# An antibody Fv against a HicB-like antitoxin

The target was the HicB-like antitoxin of toxin-antitoxin system domain-containing protein, from Alphaproteobacteria.

Target sequence: MDKETRRYVAVIMKEPDAPYLATVPDLGAMFTLGDTAEEAKANLPDAIETYLDGMGTDGRSLPEPRSRKAVLAHIEEPVVEDYVIEIDVAPETEPSLTNRNSFRR

Starting Fv, numbered sequentially along each chain: VH: EVKLEESGGGLVQPGGSMKLSCATSGFDFKKFNFDWVRQSPEKGLEWVAEILLKVLQYATYYAESVKGRFTISRDDSKRRVYLQMNTLRAEDTGIYYCTGSKWWDFASAYWGQGTLVTVSA VL: DVVMTQTPLSLPVSLGNQASISCRSSQSVRNPFGEDELHWYLQKPGQSPKLLIYKVSNRASGVPDRFSGSGSGTDFTLKISRVEAEDLGVYFCSQHRIFTRTFGSGTKLEIK

The predicted pose of the binder on its target:
């Protein structure tokens, strides 16, 4: 089975007196932090990997990506940057996991 | 059975130091954030410090009243949380609780029984 | 800092009656995911606080359905539909919006 790559919108937010926060809104309440936008962005891949491992899935049950417009329409916090991040789905060479049927916030 | 057990409290003079420990069991420690919360008759419940889990880079946050004097830390292999308290003041007197929250939830779902810290000349 | 104001500070109630406790924050407690990080704790006499309601309206495990939470933005309410003797103690609201944590001063629920 081939690896599948999906393209999600990642968002970096900054509120007064808070660190930068990076997230992928389509993945729910997953996030990471940084002292700068660049640091938060650099930390996001590891946070995504940890989140997916914690869900006990091989990534094939990930939600379908939304468009940039759809993602940003529901964010009320100050957005500093948005960009596309690629997430590999269900690599054949790794342990196969159950679908994401037990995901919770 | 979830347990959080604080220790290390006691009587200390102003300007002194003390280290609190929180031993935990019965839950997946590495997926939790931890806080120290103190309670006194004068101020009620007062948040002191927080340490986040590894995926959040073990980030730490402190109440303004303790910043620069207190250091929170954690040891994931021992499933323990610590609070190093330096330059103690009378207003630091209180019962200190260790609390745990899930990564994305931040509500303090688990509380210990508390350890008393008395800062008195 | 986010200031949490609870009213009343003391709430005498007859067993079986409804109790209502108000919590107001000085600013929004909404997290970046659109949820209000407003939580309620009960401290029974001689015990540590225990989580009662999280994120406004979600009951913690084992909490009876006579407890309900509501509100949004800066104004929040905890209701107990029929007060029982085991409900006595001090109720605290708190905000835990990512990097700031503050508690209300508490509401002591006591039997008339």
């Amino acid at each position: 089975m081939d690896k599948e790559t999906r393209r999600y919108v990642a968002v970096i937010m900054k509120e007064p007196d808070a660190p930068y926060l990076a997230t992928v809104p389509d993945l729910g309440a997953m996030f990471t932090l940084g002292d700068t936008a660049e640091e938060a962005k650099a930390n996001l891949p590891d946070a995504i990997e940890t989140y997916l491992d914690g869900m006990g899935t091989d990534g094939r049950s990930l939600p379908e990506p939304r468009s940039r417009k759809a993602v940003l329409a529901h964010i009320e916090e100050p957005v500093v940057e948005d960009y596309v991040i690629e997430i590999d789905v269900a690599p054949e060479t790794e342990p196969s996991l159950t679908n994401r049927n037990s995901f919770r916030r | 059975e979830v347990k959080l057990e604080e220790s290390g409290g006691g009587l200390v003079q102003p300007g002194g130091s003390m280290k609190l420990s929180c031993a935990t069991s019965g839950f997946d420690f590495k997926k939790f954030n931890f806080d120290w919360v103190r309670q006194s008759p004068e101020k009620g419940l007062e948040w002191v410090a927080e340490i986040l889990l590894k995926v959040l880079q073990y980030a730490t946050y402190y109440a303004e009243s303790v910043k620069g004097r207190f250091t929170i830390s954690r040891d994931d292999s021992k499933r323990r949380v610590y609070l190093q308290m330096n330059t103690l003041r009378a207003e630091d007197t209180g019962i200190y609780y260790c609390t745990g929250s899930k990564w994305w939830d931040f509500a303090s779902a688990y509380w210990g029984q508390g350890t008393l810290v008395t800062v008195s000349a | 800092d986010v200031v949490m104001t609870q009213t009343p500070l003391s709430l005498p109630v007859s067993l079986g009656n409804q109790a209502s406790i108000s919590c107001r924050s000085s600013q929004s407690v909404r997290n970046p995911f659109g949820e209000d990080e407003l939580h309620w704790y009960l401290q029974k006499p001689g015990q540590s606080p225990k989580l009662l309601i999280y994120k406004v309206s979600n009951r913690a495990s084992g909490v009876p359905d006579r407890f309900s939470g509501s509100g949004s933005g800066t104004d929040f309410t905890l209701k107990i539909s029929r007060v029982e003797a085991e409900d006595l103690g001090v109720y605290f609201c708190s905000q835990h919006r990512i990097f700031t944590r503050t508690f209300g001063s508490g509401t002591k629920l006591e039997i008339k």

Every binding outcome here was computed from a predicted structure, and nothing was measured.

## Light-chain CDR-L1

The first design carried light-chain E35K. With it in place, the target was predicted to be engaged less well than by the parent, meaning the best design so far. Light-chain Glu35 had made no consistent contact, and the lysine variant could not be placed reliably, so the contacts did not explain the cost of reversing the charge.

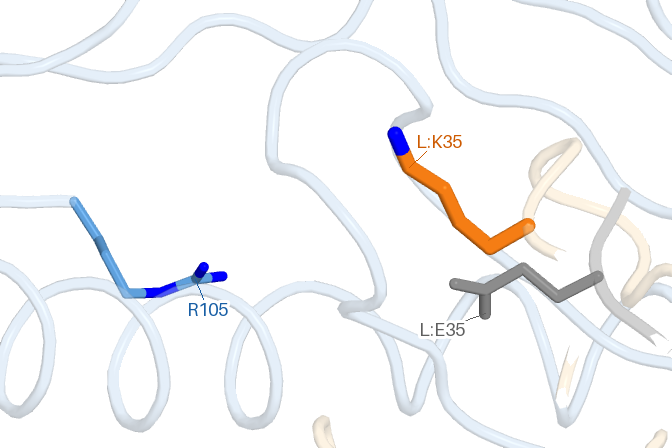
Light-chain E35K is shown with target Arg105, the old side chain in gray, the new in orange and the target in blue. These views use one predicted model apiece and draw its polar contacts as dashes; the discussion ignores those that don't recur across predictions.

Light-chain E35D did essentially nothing to predicted binding. Aspartate kept the negative charge and likewise found no lasting partner, although heavy-chain Trp104 gained contact with target Ala29. Charge may have mattered more than length here, and Glu35 stayed.

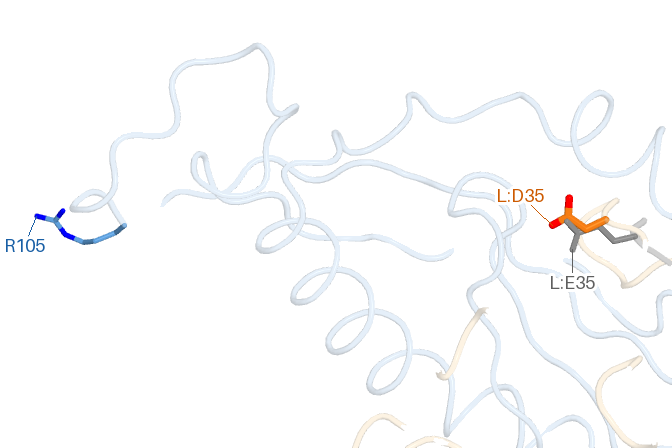
Light-chain E35D is shown with target Arg105.

## CDR-H2 and CDR-L1 near the target's strands

For heavy-chain L52F, in CDR-H2, predicted affinity rose. The leucine had only grazed target Leu33, whereas the phenylalanine rested against target Phe31. The larger aromatic side chain probably reached a hydrophobic surface that leucine could not. This design became the parent.

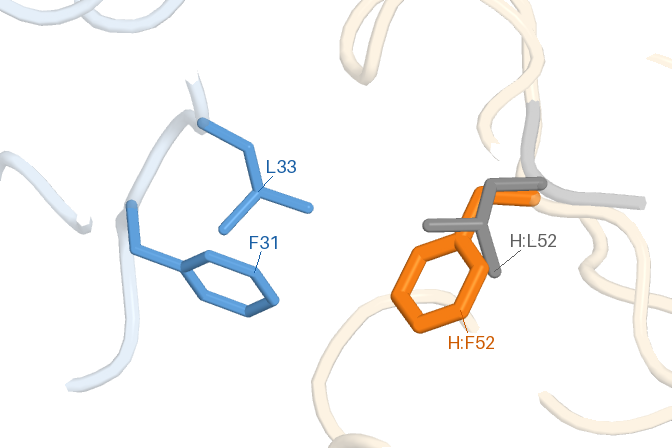
Heavy-chain L52F is shown with target Phe31 and Leu33.

Light-chain P32T, in CDR-L1, moved predicted binding downward. Threonine kept proline's contacts with target Met13 and Glu77, but the salt bridge from light-chain Arg97 to target Glu15 disappeared. Proline restricts the backbone, so replacing it may have loosened the loop and disturbed its neighbours. Pro32 was retained.

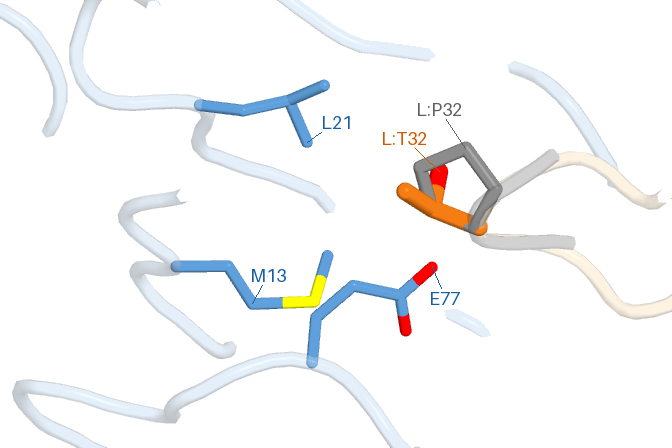
Light-chain P32T is shown with target Met13, Leu21 and Glu77.

## CDR-H1 and the target's helix

With heavy-chain K31Y in place, the modelled Fv engaged the target better than the parent did. The lysine had just brushed target Gly54, while the tyrosine lay against target Thr50, Asp53 and Gly54. Glycine leaves a shallow patch on a helix, which plausibly suited a flat ring. The mutation was carried forward alongside L52F.

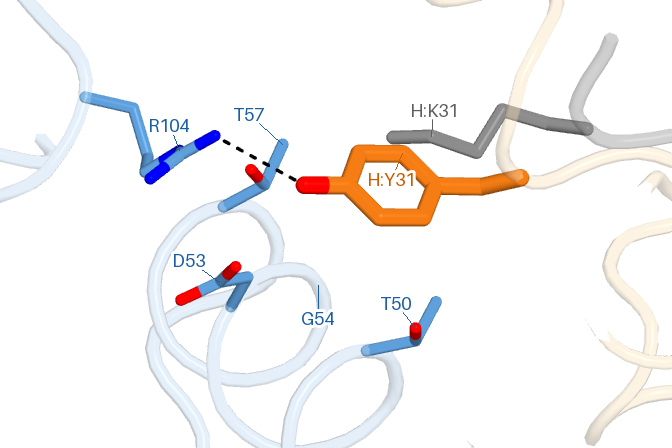
Heavy-chain K31Y is shown with target Thr50, Asp53, Gly54, Thr57 and Arg104.

Heavy-chain Y31S reduced predicted binding relative to this new parent. Serine maintained none of the contacts with target Thr50, Asp53 and Gly54. A hydroxyl on so short a side chain was apparently no substitute for the ring's reach and surface, and Tyr31 stayed.

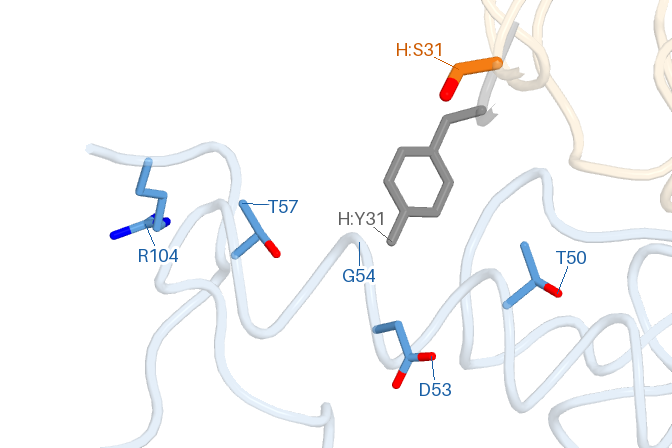
Heavy-chain Y31S is shown with target Thr50, Asp53, Gly54, Thr57 and Arg104.

## The CDR3 loops

For light-chain F99Y, in CDR-L3, computed affinity stayed level. Both rings sat against target Pro19 and Leu33, and tyrosine also reached target Ala18. The shared ring seemed to do the useful work, with the hydroxyl merely tolerated. The parent kept Phe99.

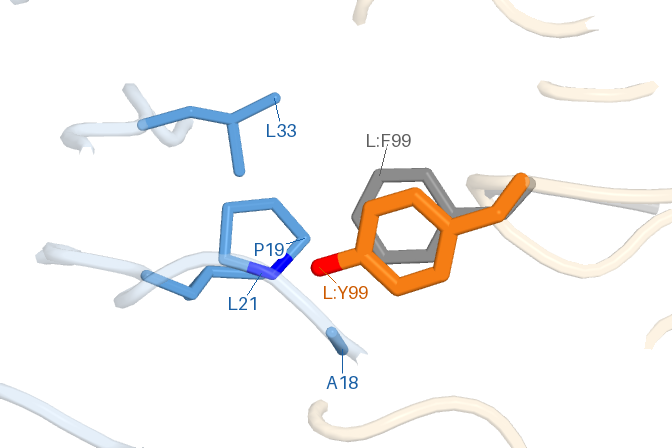
Light-chain F99Y is shown with target Ala18, Pro19, Leu21 and Leu33.

Heavy-chain K102Y, in CDR-H3, moved predicted binding in neither direction. The lysine's salt bridge to target Asp58 gave way to tyrosine packing against target Phe103. Elsewhere, heavy-chain Trp104 met target Met55, and light-chain Arg97 formed a salt bridge with target Glu77. The gains may simply have offset the loss, and Lys102 remained.

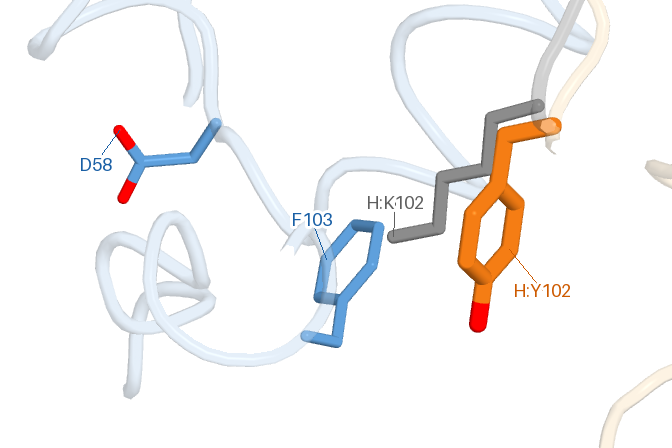
Heavy-chain K102Y is shown with target Asp58 and Phe103.

## The surfaces flanking target Phe31

With light-chain P32R in place, predicted engagement was weaker than the parent's. Arginine preserved the contact with target Met13, added target Leu21, and turned the packing against target Glu77 into a salt bridge. However, light-chain Phe33 traded target Phe31 for Pro25, and light-chain Phe99 lost target Pro19. As with threonine, losing proline's constraint may have unsettled nearby contacts, here outweighing an attractive charge pair. The mutation was dropped.

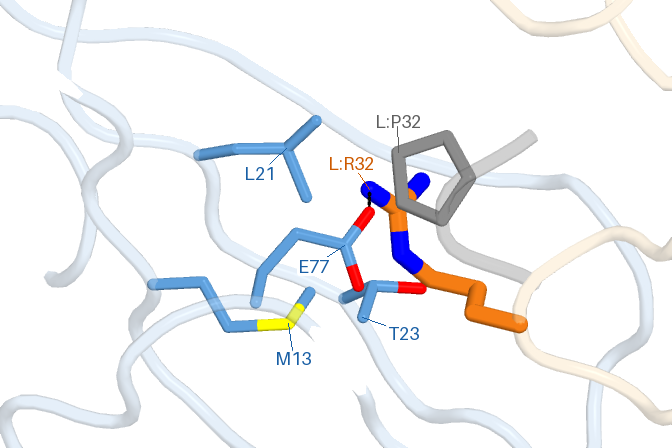
Light-chain P32R is shown with target Met13, Leu21, Thr23 and Glu77.

Heavy-chain L56F, in CDR-H2, reduced predicted binding sharply. Phenylalanine touched target Phe31 and Thr32 just as leucine had, but heavy-chain Trp103 lost its hydrogen bond to the backbone of target Phe31. The ring was probably too bulky for this spot and shifted the surrounding interface. The parent was unchanged.

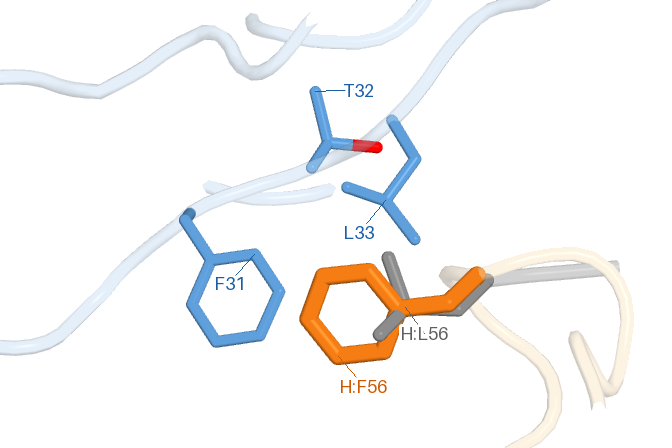
Heavy-chain L56F is shown with target Phe31, Thr32 and Leu33.

For light-chain F33Y, in CDR-L1, expected affinity held steady. Tyrosine hydrogen-bonded to target Thr23 and the backbone of target Met30, and reached target Pro25, but gave up phenylalanine's contacts with target Leu21 and Phe31. Elsewhere in the light chain, Ser28 gained a hydrogen bond to target Glu76, Arg97 a salt bridge to target Glu77, and Ile98 contact with target Leu21. Polar groups must shed water to pair up, which may be why these additions brought no net benefit. Phe33 stayed.

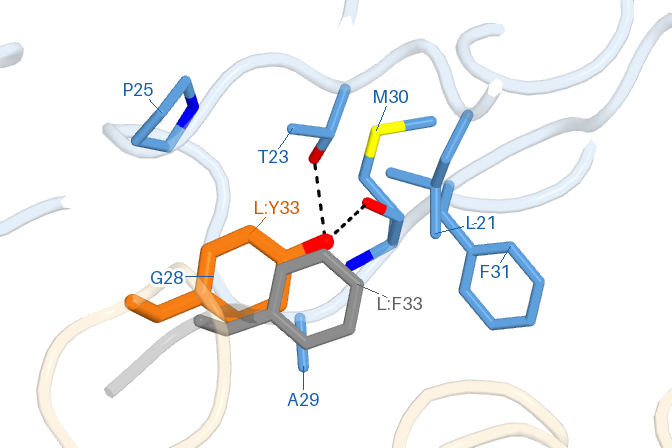
Light-chain F33Y is shown with target Leu21, Thr23, Pro25, Gly28, Ala29, Met30 and Phe31.

## CDR-H1 and CDR-H2 along the helix and strand

Heavy-chain Y31R sent predicted binding downward. Arginine only skimmed target Thr50, Asp53 and Gly54, where tyrosine had packed. Heavy-chain Lys102 also lost its salt bridge to target Asp58, and heavy-chain Trp104 left target Gly54. New contacts from heavy-chain Gln57 and Tyr61 and light-chain Arg97, to target Asn43, Pro19 and Glu77 respectively, did not compensate. Together with lysine and serine, arginine suggested that this patch preferred a broad ring to a flexible or small side chain. Tyr31 was kept.

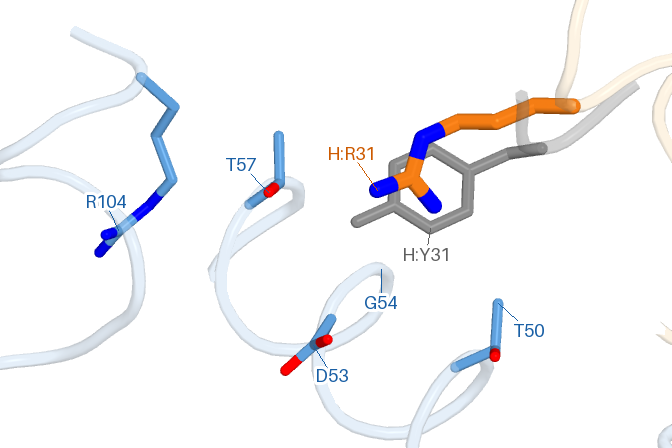
Heavy-chain Y31R is shown with target Thr50, Asp53, Gly54, Thr57 and Arg104.

With heavy-chain L56V in place, the target was predicted to be engaged far better than by the parent. Although smaller, valine held on to target Phe31 and Thr32 and added target Leu33, while light-chain Phe99 lost target Pro19. A compact, beta-branched side chain may have let CDR-H2 settle closer to the strand, which would also fit the poor result with phenylalanine. This design became the parent.

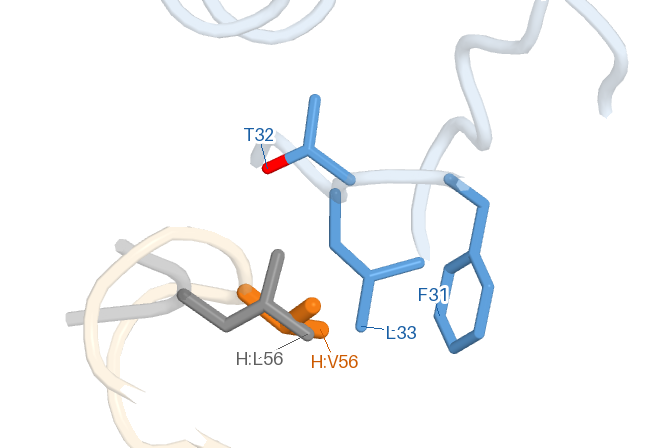
Heavy-chain L56V is shown with target Phe31, Thr32 and Leu33.

Heavy-chain F52Y made essentially no difference to computed binding. Either ring lay against target Phe31, and the hydroxyl found no new partner. This supported the idea that the aromatic ring supplied the earlier gain over leucine. Phe52 remained.

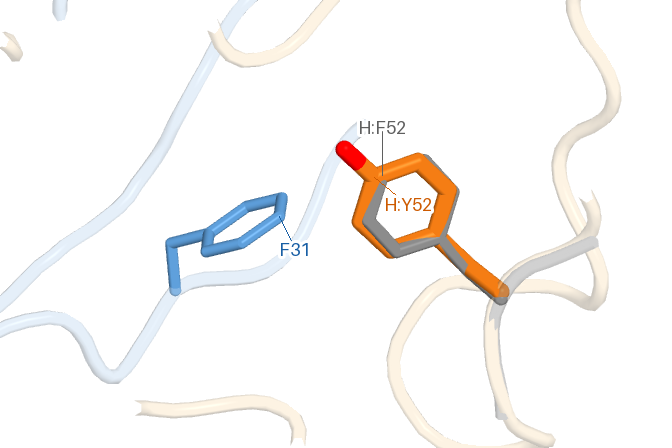
Heavy-chain F52Y is shown with target Phe31.

For heavy-chain Q57N, also in CDR-H2, predicted affinity fell. Glutamine had packed against target Asn43 on the helix, which asparagine, one methylene shorter, scarcely reached. Heavy-chain Tyr31 also lost target Asp53, and heavy-chain Phe106 lost target Phe31. Since both side chains carry an amide, length was the likely difference, and Gln57 stayed.

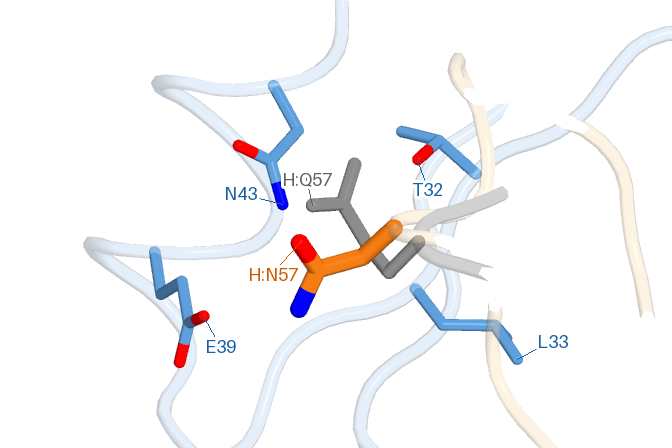
Heavy-chain Q57N is shown with target Thr32, Leu33, Glu39 and Asn43.

## CDR-L1 and the loop around target Gly28

Light-chain F33W left predicted binding about where it was. Tryptophan kept phenylalanine's contacts with target Thr23, Ala29 and Phe31, exchanged target Leu21 for Pro25 and Gly28, and hydrogen-bonded to target Thr23 and the Gly28 backbone. Light-chain Arg97 gained salt bridges to target Glu15 and Glu77. As with tyrosine, the site seemed to accept another aromatic ring without rewarding the extra polar contacts. The mutation was not carried forward.

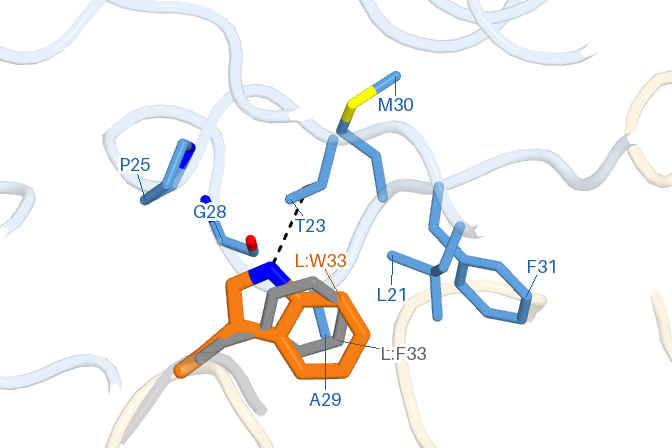
Light-chain F33W is shown with target Leu21, Thr23, Pro25, Gly28, Ala29, Met30 and Phe31.

## The whole interface

The best design combined heavy-chain K31Y, L52F and L56V with the original light chain. It was predicted to bind far better than the starting Fv, and its interface was modelled with confidence.

Final Fv: VH: EVKLEESGGGLVQPGGSMKLSCATSGFDFKYFNFDWVRQSPEKGLEWVAEIFLKVVQYATYYAESVKGRFTISRDDSKRRVYLQMNTLRAEDTGIYYCTGSKWWDFASAYWGQGTLVTVSA VL: DVVMTQTPLSLPVSLGNQASISCRSSQSVRNPFGEDELHWYLQKPGQSPKLLIYKVSNRASGVPDRFSGSGSGTDFTLKISRVEAEDLGVYFCSQHRIFTRTFGSGTKLEIK

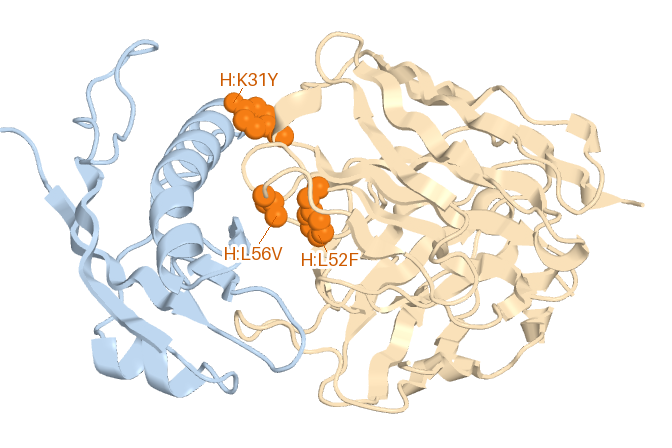
The final complex is shown with the target in pale blue, the binder in pale orange and the side chains changed by heavy-chain K31Y, L52F and L56V as orange spheres.

The predictions favored a hydrophobic cluster around target Phe31, formed by heavy-chain Phe52, Val56, Trp103 and Phe106 and light-chain Phe33 and Ile98, with Trp103 also hydrogen-bonding to the target backbone. Within it, heavy-chain position 52 did best with an aromatic ring and position 56 with a compact aliphatic side chain. Along the target's helix, where heavy-chain Val55, Lys102 and Trp104 also made contact, they favored a flat ring at heavy-chain position 31 and glutamine's reach at 57.

On the light chain, they favored proline at 32 and accepted either acidic residue at 35 and each aromatic tried at 33 and 99. The changes they argued against were a bulky ring at heavy-chain 56, a small or positively charged side chain at heavy-chain 31, a shorter amide at heavy-chain 57, lysine at light-chain 35, and replacement of light-chain Pro32, even in exchange for a salt bridge.